Interviewer: The target is a succinyltransferase-like protein from Pseudomonadota, possibly a single domain of it: MRFISAFKNKIAITCKNMRGRNNVRSTHVSTKAIGASIGIETLYETHVDSESRIGSYTYIGEHTNITKSNIGRFCSIANNVSIGQGEHVLDHISTSSIFYKTPWKTLTQHDCNIESDVWIGVDAVILRGVNVGFGAVIAANAVVTKDVPPFAIVGGVPARLIRYRFSADDQNLILASRWWEHEHHEAKSIIQQLEVNISRSKQ

The starting binder is a nanobody: EVQLVESGGGVVQPGGSLRLSCVASRIDVSRRSMAWYRQTPGNQRDWLATILIFGQLVYADSVKGRFTVSRDNAKNTVYLQMNSLRPEDTALYYCRDGFGFYWGQGTLVTVSS

Structure prediction before any mutation:
């Protein structure tokens, strides 16, 4: 039965790749998570469950595990990343999920959201219940236990702020453009204009 | 299942005001960017306003100064306050989540004498 299910999912992935110009190479990515998104790329052995969503133009490396999480557009997620894995209840007598009435619901009851244009380095862990803001960077091997503001670069275990990518004024200009809400060609044009405008304001 | 339900549309005279509501279920509006769009017959949906996850507000030039986005986290609701309404504001108004995965059904606003 596992062989037949893997074969059926491979066919469904092939259809999504053709229709959306996607390059999803893993058979462990749910077609529900792809949805109507286009330009997605994933490498082999990456798992994305059916309650997750992946935005257009997002890249996901190999051996990455994404559970019940929303992933924005234009993200770059490296190899061996864990996003939104199950979280056990700590204030019960036992931490074992064998005692949960509804283990999946309990383990995944908090949101996990990765906004657009996020770069997540290799071997990073994003805990359940975390929001990673637009344009943030998660350093390799970081363990993210709390929300990450837009454009923040964080690293370490537990992850801490290293710096911001842009000044507050430049962050506002970039966010106001909504460049990531456009298709690739238009997004590129808006980015090029932003680069000119931000460079001039610093003269 | 995520649902976004708009309400508050109706008929109003030019210069009037309306407040639209978008009630969300199965997502937390306090921890997600939310946006408003509108659509006239035969046209694509036009973006109007966004409230970003950390509270920043962004408006389209056509509504800047007349429309205000806000949210009430206790009610899991996003609002669009529309003032100084014009006949060209007549449209079907939609709420959308910031990831772009979910749309509401829309609420009709008609601005006419």
């Amino acid at each position: 039965m596992r062989f037949i299910s893997a074969f059926k999912n491979k066919i469904a992935i092939t259809c999504k790749n053709m229709r959306g110009r996607n390059n999803v190479r893993s058979t462990h990515v749910s077609t529900k998570a792809i949805g109507a998104s286009i330009g997605i790329e994933t490498l082999y052995e990456t798992h994305v469950d059916s309650e997750s969503r992946i935005g257009s133009y997002t890249y996901i490396g190999e051996h990455t595990n994404i559970t019940k999480s929303n992933i924005g557009r234009f993200c770059s997620i490296a190899n061996n990343v864990s996003i939104g894995q199950g979280e056990h209840v700590l204030d019960h007598i036992s931490t074992s999920s064998i005692f949960y009435k509804t283990p999946w619901k309990t383990l995944t009851q908090h949101d996990c959201n990765i906004e657009s244009d996020v770069w997540i380095g290799v071997d990073a862990v994003i805990l359940r219940g975390v929001n990673v803001g637009f344009g943030a960077v998660i350093a390799a091997n970081a363990v993210v236990t709390k929300d990450v503001p837009p454009f923040a670069i964080v690293g370490g275990v537990p992850a801490r702020l290293i710096r911001y990518r842009f000044s507050a004024d430049d962050q506002n200009l970039i966010l106001a453009s909504r460049w990531w809400e456009h298709e690739h060609h238009e997004a590129k044009s808006i980015i090029q204009q932003l680069e000119v405008n931000i460079s001039r304001s610093k003269q | 299942e995520v649902q976004l339900v708009e309400s508050g549309g109706g008929v109003v005279q030019p210069g009037g005001s309306l407040r639209l509501s978008c009630v969300a279920s199965r997502i937390d509006v306090s921890r997600r960017s939310m946006a408003w769009y509108r659509q006239t017959p035969g046209n694509q949906r036009d973006w109007l306003a966004t409230i970003l996850i950390f509270g920043q507000l962004v408006y389209a030039d056509s509504v800047k100064g007349r429309f205000t986005v806000s949210r009430d986290n206790a009610k899991n609701t996003v609002y669009l306050q529309m003032n100084s309404l014009r006949p060209e504001d007549t449209a079907l108004y939609y709420c959308r989540d910031g990831f772009g995965f979910y749309w509401g059904q829309g609420t009709l606003v008609t601005v006419s004498s």

Where do they meet?

Designer: The nanobody's CDR3 lies against the target's Arg53, Asn70 and Glu115, CDR1 reaches Gly129 and Asp147, and CDR2 and the framework cover Pro150 and the stretch from Leu175 to Arg178. Numbering is sequential along each chain, with no antibody scheme. All structures and effects on binding here come from computation, not from experiment. Each trial is compared with the reference, the best design so far.

Interviewer: What does Phe99Tyr do in CDR3?

Designer: Phe99 packs against the target's Asn70 to Gly72 and Asn113 to Glu115. The mutation is predicted to be tolerated, without gain, and is not kept. Tyrosine hydrogen-bonds to the backbone of target Ile114 but loses Asn113 and Glu115, perhaps an even trade.

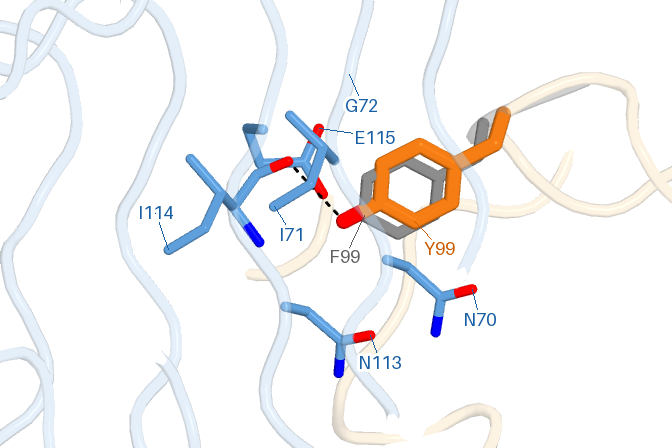
Phe99Tyr by target Asn70 to Gly72 and Asn113 to Glu115, with the old side chain gray, the new one orange and target residues blue. Each close-up shows one of several predicted models, with close polar atoms joined by dashes; the text goes by what most predictions agree on, which may be fewer bonds.

Interviewer: And Arg31Leu, in CDR1?

Designer: Arg31 forms a salt bridge with target Asp147, hydrogen-bonds to the Gly129 backbone and rests on Asn131. Leucine is predicted to destabilize the complex severely. No reliable binding position emerges, probably because a short hydrocarbon side chain cannot replace those polar bonds.

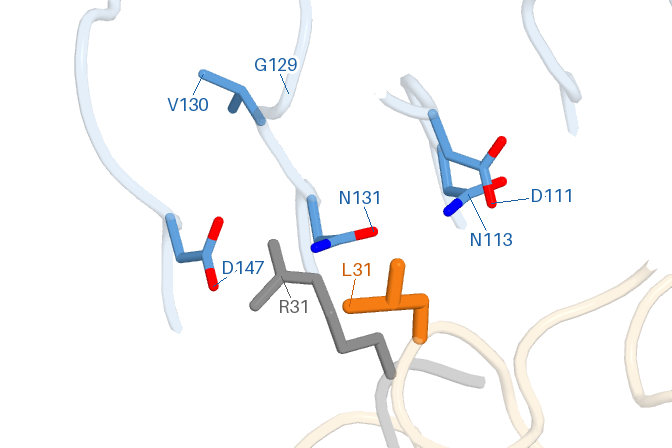
Arg31Leu with target Gly129, Asn131 and Asp147.

Interviewer: What about Leu52Lys/Phe101Leu?

Designer: Leu52, in CDR2, touches target Leu175, while Phe101, in CDR3, lies on target Arg53 to Gly55. The pair is predicted to weaken binding. Lys52 keeps Leu175 and adds a salt bridge to target Glu115, but Leu101 retains only Arg53. Lost packing may outweigh the bridge, though either mutation could be responsible.

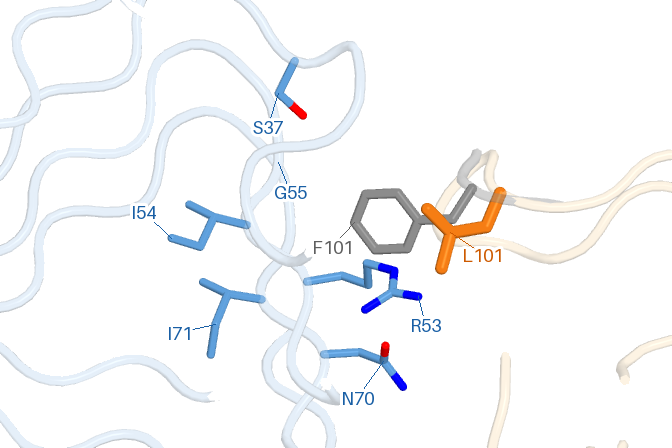
Phe101Leu with target Arg53, Ile54 and Gly55.

Interviewer: How does Leu52Asp fare?

Designer: Again the leucine against target Leu175 is replaced. This design ranks higher and becomes the reference. Asp52 only grazes target Pro150, but elsewhere the binder's Ser33 and Tyr37 gain hydrogen bonds to target Glu115 and Glu181 respectively, and its Trp47 packs on target Ala176. A small polar residue may let the neighbours settle closer.

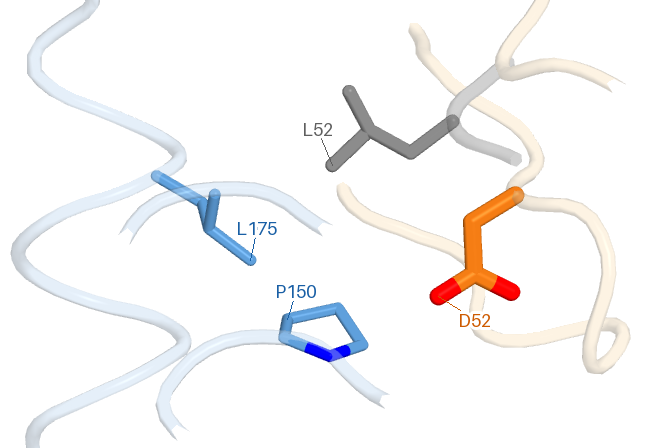
Leu52Asp with target Pro150 and Leu175.

Interviewer: What happens with Arg96Lys/Phe99Tyr?

Designer: In CDR3, Arg96 hardly reaches target Glu181, and Phe99 covers its patch around target Asn70 and Ile114. Together the mutations are predicted to impair binding. Lys96 makes a salt bridge with Glu181, while Tyr99 loses target Ile71 and Gly72. Tyrosine alone was neutral on the earlier reference, so the lysine or the combination may be at fault.

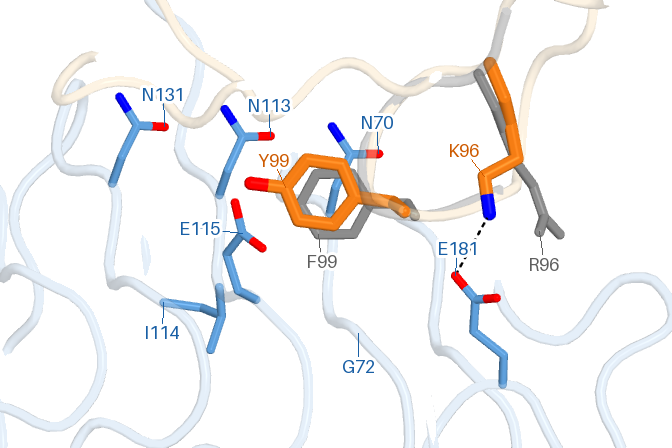
Arg96Lys/Phe99Tyr with target Asn70, Ile114, Glu115 and Glu181.

Interviewer: And Ile27His/Arg31His, both in CDR1?

Designer: Ile27 has no lasting contact with the target. Arg31 bonds to target Gly129 and Asp147, and through its own backbone to Asn113. The design ranks far lower. His27 stays out of contact, and His31 keeps only the Asn113 bond. The binder's Ser33 and Tyr102 also lose hydrogen bonds, and its Arg96 approaches the like-charged target Arg178. Losing arginine's reach is the likeliest cause, though it is not isolated here.

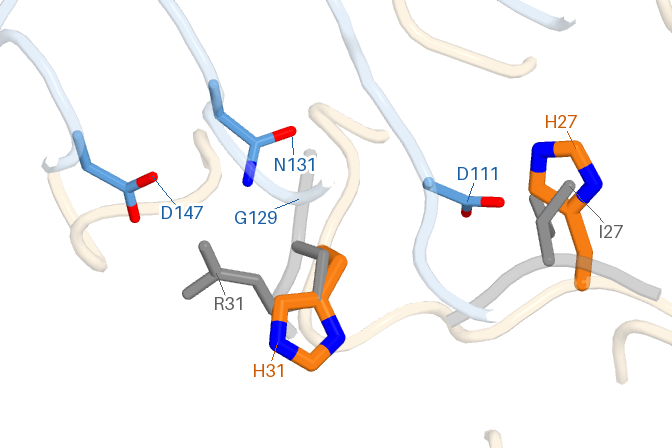
Ile27His/Arg31His with target Asp111, Gly129, Asn131 and Asp147.

Interviewer: What does Asp28Thr change?

Designer: Asp28, in CDR1, just brushes target Asp111. Predicted binding is essentially unchanged, so the reference stands. Threonine makes no steady contact, suggesting this position contributes little.

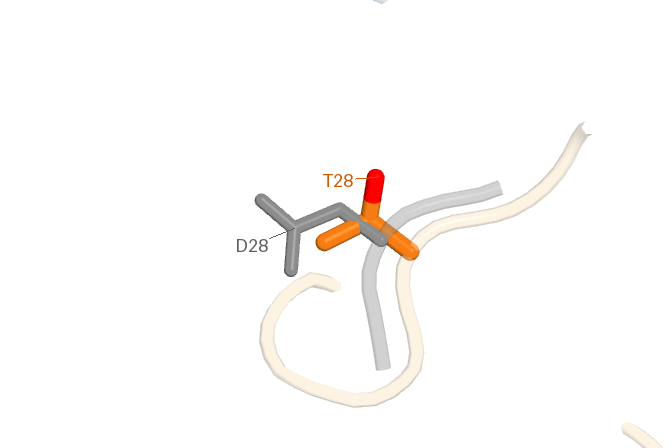
Asp28Thr, with no target residue near enough to draw.

Interviewer: And Arg32Trp, in the same loop?

Designer: Arg32 forms a salt bridge with target Asp111. Tryptophan ranks about level and is not kept. It hydrogen-bonds to Asp111 and packs on target Asn70, while the binder's Ser33 loses its backbone bond to target Glu115 and its Phe99 leaves target Ile71. The gains and losses may cancel.

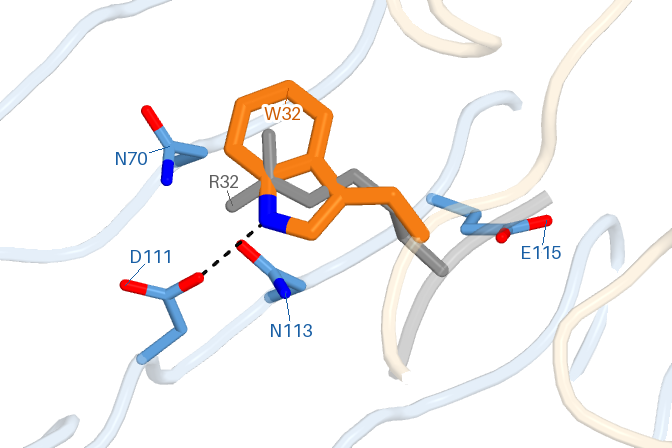
Arg32Trp with target Asn70, Asp111, Asn113 and Glu115.

Interviewer: What about Gly98Ser, in CDR3?

Designer: Gly98 scarcely touches target Glu115. Serine is predicted to strengthen binding and joins Asp52 in the reference. It hydrogen-bonds to Glu115, although the binder's Ser33 gives up its bonds to that residue and its Phe101 loses target Ile54. A small hydroxyl donor here plausibly serves the carboxylate better.

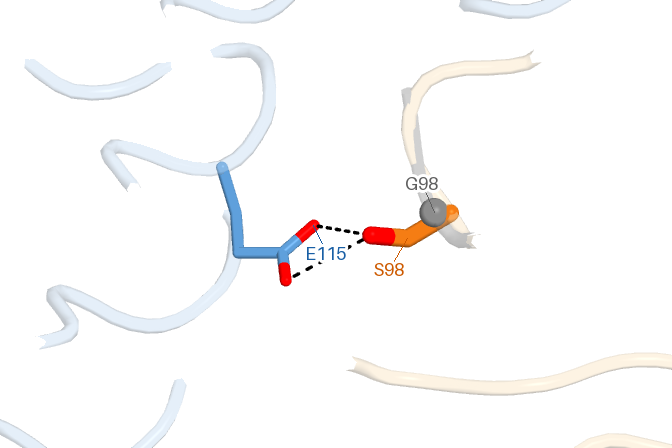
Gly98Ser with target Glu115.

Interviewer: How does Arg32Lys compare?

Designer: The arginine still pairs with target Asp111. Lysine is predicted to be tolerated, with no reason to adopt it. It packs on target Asn113 and drops the salt bridge, so, as with tryptophan, that bridge looks dispensable.

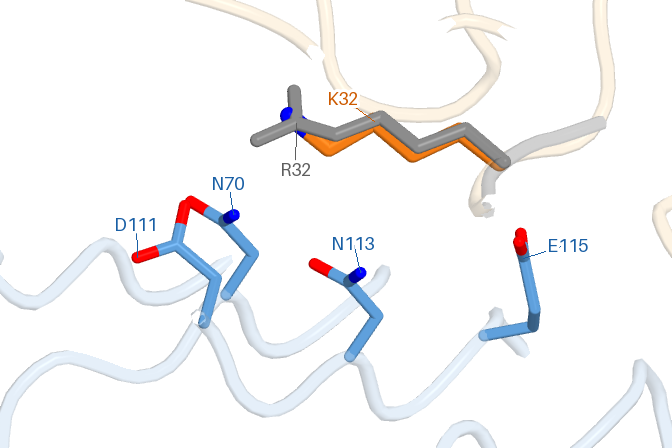
Arg32Lys with target Asp111 and Asn113.

Interviewer: And Arg31Tyr/Phe99Glu?

Designer: Arg31 hydrogen-bonds to target Gly129 and Asn113, and Phe99 sits between target Asn70 and Glu115. The combination is predicted to be highly damaging, and the nanobody finds no dependable placement. Either mutation could contribute: tyrosine lacks arginine's flexible donor tip, and glutamate replaces a ring with a negative charge near Glu115.

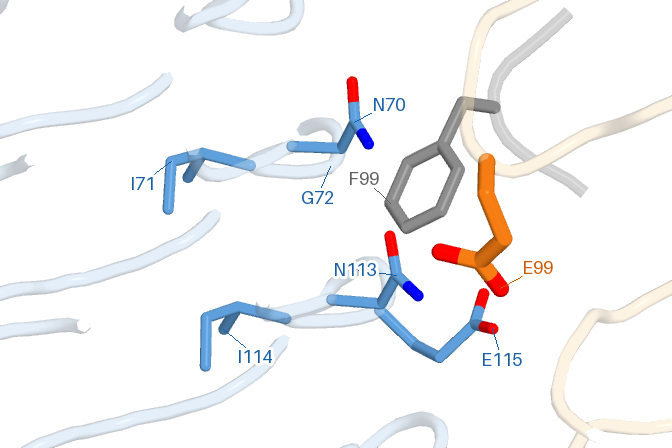
Phe99Glu, with the variant overlaid on the earlier design's pose, by target Asn70 to Gly72 and Asn113 to Glu115.

Interviewer: What does Gln56Arg/Phe101Arg do?

Designer: Gln56, in CDR2, hydrogen-bonds to target Asn172, and Phe101 packs on target Arg53. The pair is predicted to stabilize the complex, and both enter the reference. Arg56 keeps Asn172 and also bonds to and packs on target Gln171. Arg101 stays on Arg53 despite the like charge and bonds to the backbone of target Ala33. Long donor side chains seem to reach extra partners, but the credit cannot be divided.

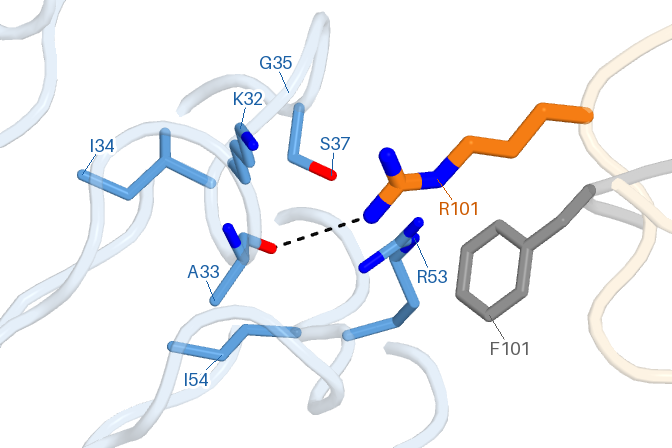
Phe101Arg with target Ala33, Arg53 and Ile54.

Interviewer: And Arg56Tyr/Ser98Trp?

Designer: Arg56 holds target Gln171 and Asn172, and Ser98 bonds to target Glu115. This is predicted to weaken binding greatly. Tyr56 makes no lasting contact. Trp98 packs on target Asn70, Gly72 and Asn113 to Glu115, while the binder's Arg31 and Phe99 both lose Asn113. Crowding by tryptophan, the lost hydrogen bonds, or both could explain it.

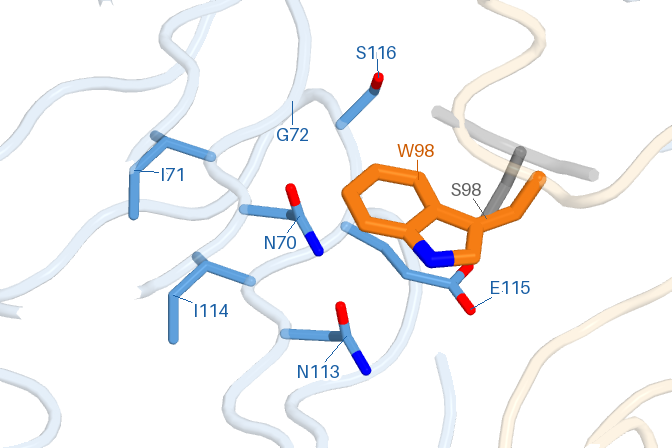
Ser98Trp with target Asn70 to Gly72 and Asn113 to Ser116.

Interviewer: What about Arg31Met?

Designer: Arg31 now packs on target His110 and bonds to the backbones of Asp111 and Gly129, with its own backbone bonded to Asn113. Methionine is predicted to impair binding. Only the Asn113 bond survives, which suggests that length and flexibility are not enough without hydrogen-bond donors.

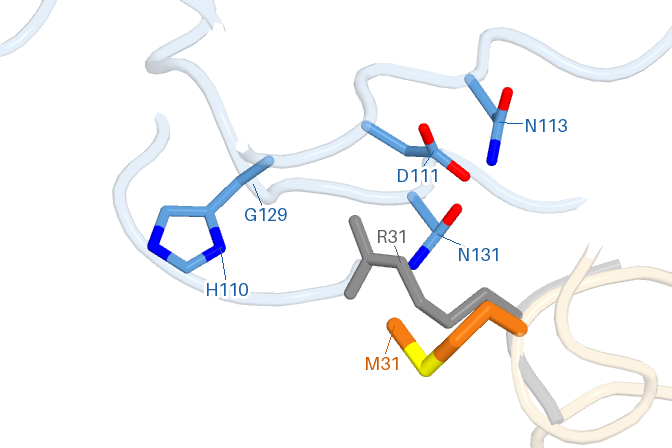
Arg31Met with target His110, Asp111, Asn113 and Gly129.

Interviewer: And Phe54Val, in CDR2?

Designer: Phe54 lies along target Asp147 to Pro150. Valine is predicted to leave binding much as it is, and is not kept. It still covers Pro149 and Pro150, while the binder's Arg31 gains target Asn131, its Ser33 bonds to target Glu115, and its Ile53 trades target Asp147 for Gly133. Nonpolar contact with the prolines may be sufficient.

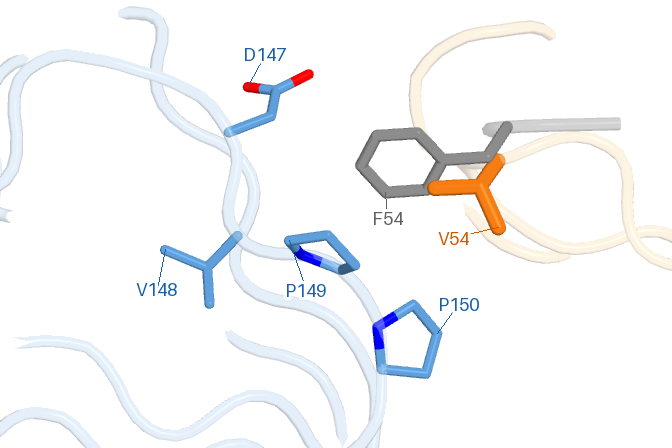
Phe54Val with target Asp147 to Pro150.

Interviewer: What happens with Arg31Phe/Ser33Gly?

Designer: Arg31 engages target His110, Asp111, Asn113 and Gly129, whereas Ser33, also in CDR1, only skims target Glu115. The design ranks lower. Gly33 remains marginal, and Phe31 keeps just the backbone bond to Asn113. That resembles methionine and points to position 31, though the glycine may contribute.

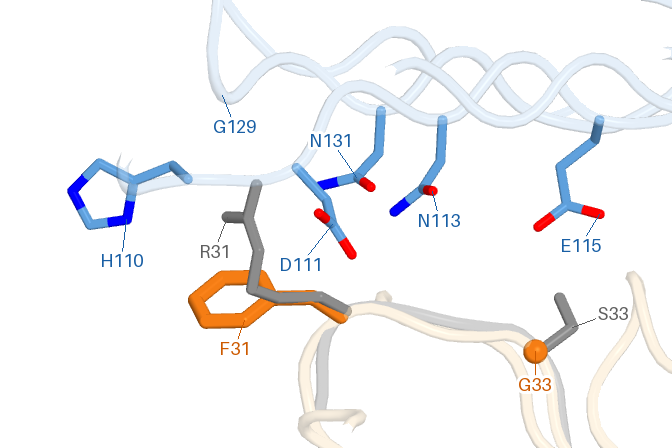
Arg31Phe/Ser33Gly with target His110, Asp111, Glu115 and Gly129.

Interviewer: And Ala35Ile?

Designer: Ala35, at the end of CDR1, is at the edge of contact with target Arg178. Isoleucine is predicted to be neutral, leaving the reference unchanged. It only grazes Arg178 and target Glu181, so there seems to be spare room. New hydrogen bonds from the binder's Ser33 to target Glu115 and its Phe99 backbone to target Arg53 bring no evident gain.

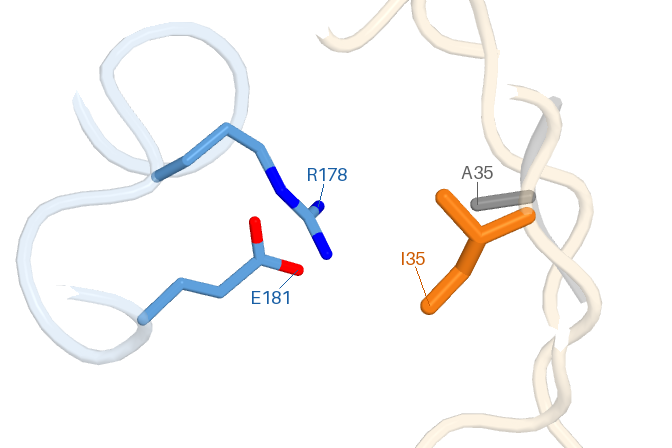
Ala35Ile with target Arg178 and Glu181.

Interviewer: What does Asp52Asn do?

Designer: Asp52 lightly touches target Pro150. Asparagine ranks about the same and is not adopted. Its contact is equally faint, suggesting that aspartate's advantage over leucine comes from shape or polarity rather than charge.

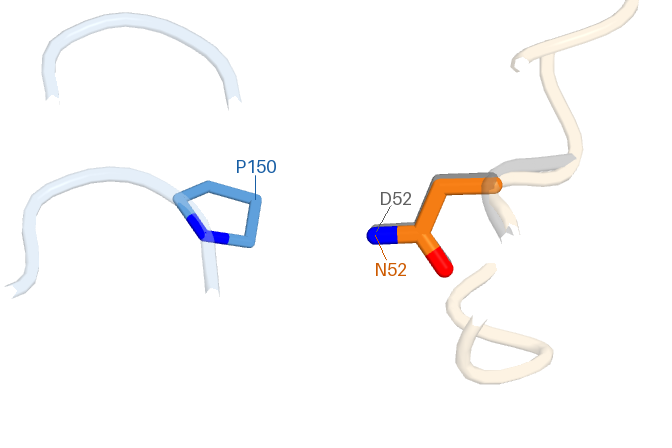
Asp52Asn with target Pro150.

Interviewer: Which design is best overall?

Designer: The one carrying Leu52Asp/Gln56Arg/Gly98Ser/Phe101Arg. It ranks far higher than the start, and its interface is predicted with confidence.

Its sequence is: EVQLVESGGGVVQPGGSLRLSCVASRIDVSRRSMAWYRQTPGNQRDWLATIDIFGRLVYADSVKGRFTVSRDNAKNTVYLQMNSLRPEDTALYYCRDSFGRYWGQGTLVTVSS

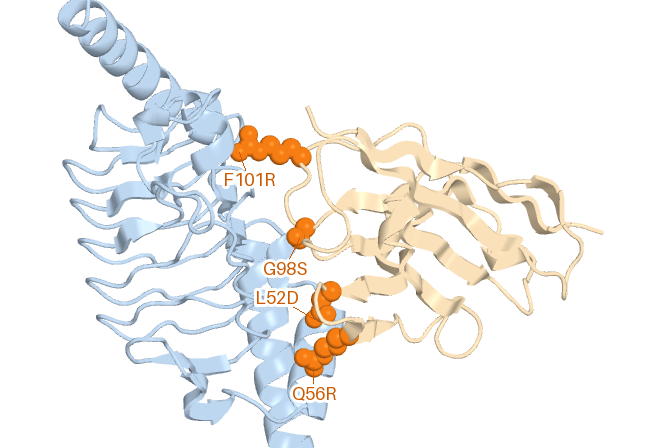
The whole final complex, with the target pale blue, the binder pale orange and side chains that differ from the start as orange spheres.

Interviewer: So what does this target want from a binder?

Designer: The predictions favor arginine at binder position 31, donating hydrogen bonds to the target backbone at Gly129 and Asp111. Every design replacing it ranks lower. They favor an aromatic ring at 99, against target Asn70 to Gly72 and Asn113 to Glu115, and a small hydroxyl at 98 for Glu115. Position 52 suits a small polar residue, charged or not. Arginines at 56 and 101, supported only as a pair, reach target Gln171, Asn172 and Ala33.

Binder position 54 accepts a large or small nonpolar side chain over the target's prolines, and 28, 32 and 35 tolerate the substitutions tried. The binder's Tyr37, Trp47, Thr50 and Val58 contact the target between Leu175 and Glu181, but are never varied.

Above all, the predictions argue against giving up the binder's Arg31. Glutamate at 99, tryptophan at 98 and tyrosine at 56 are also suspect, though each appears only alongside another mutation. Nor is a new salt bridge enough in itself: the designs with lysine at 52 or 96 each gain one and are still predicted to bind more weakly.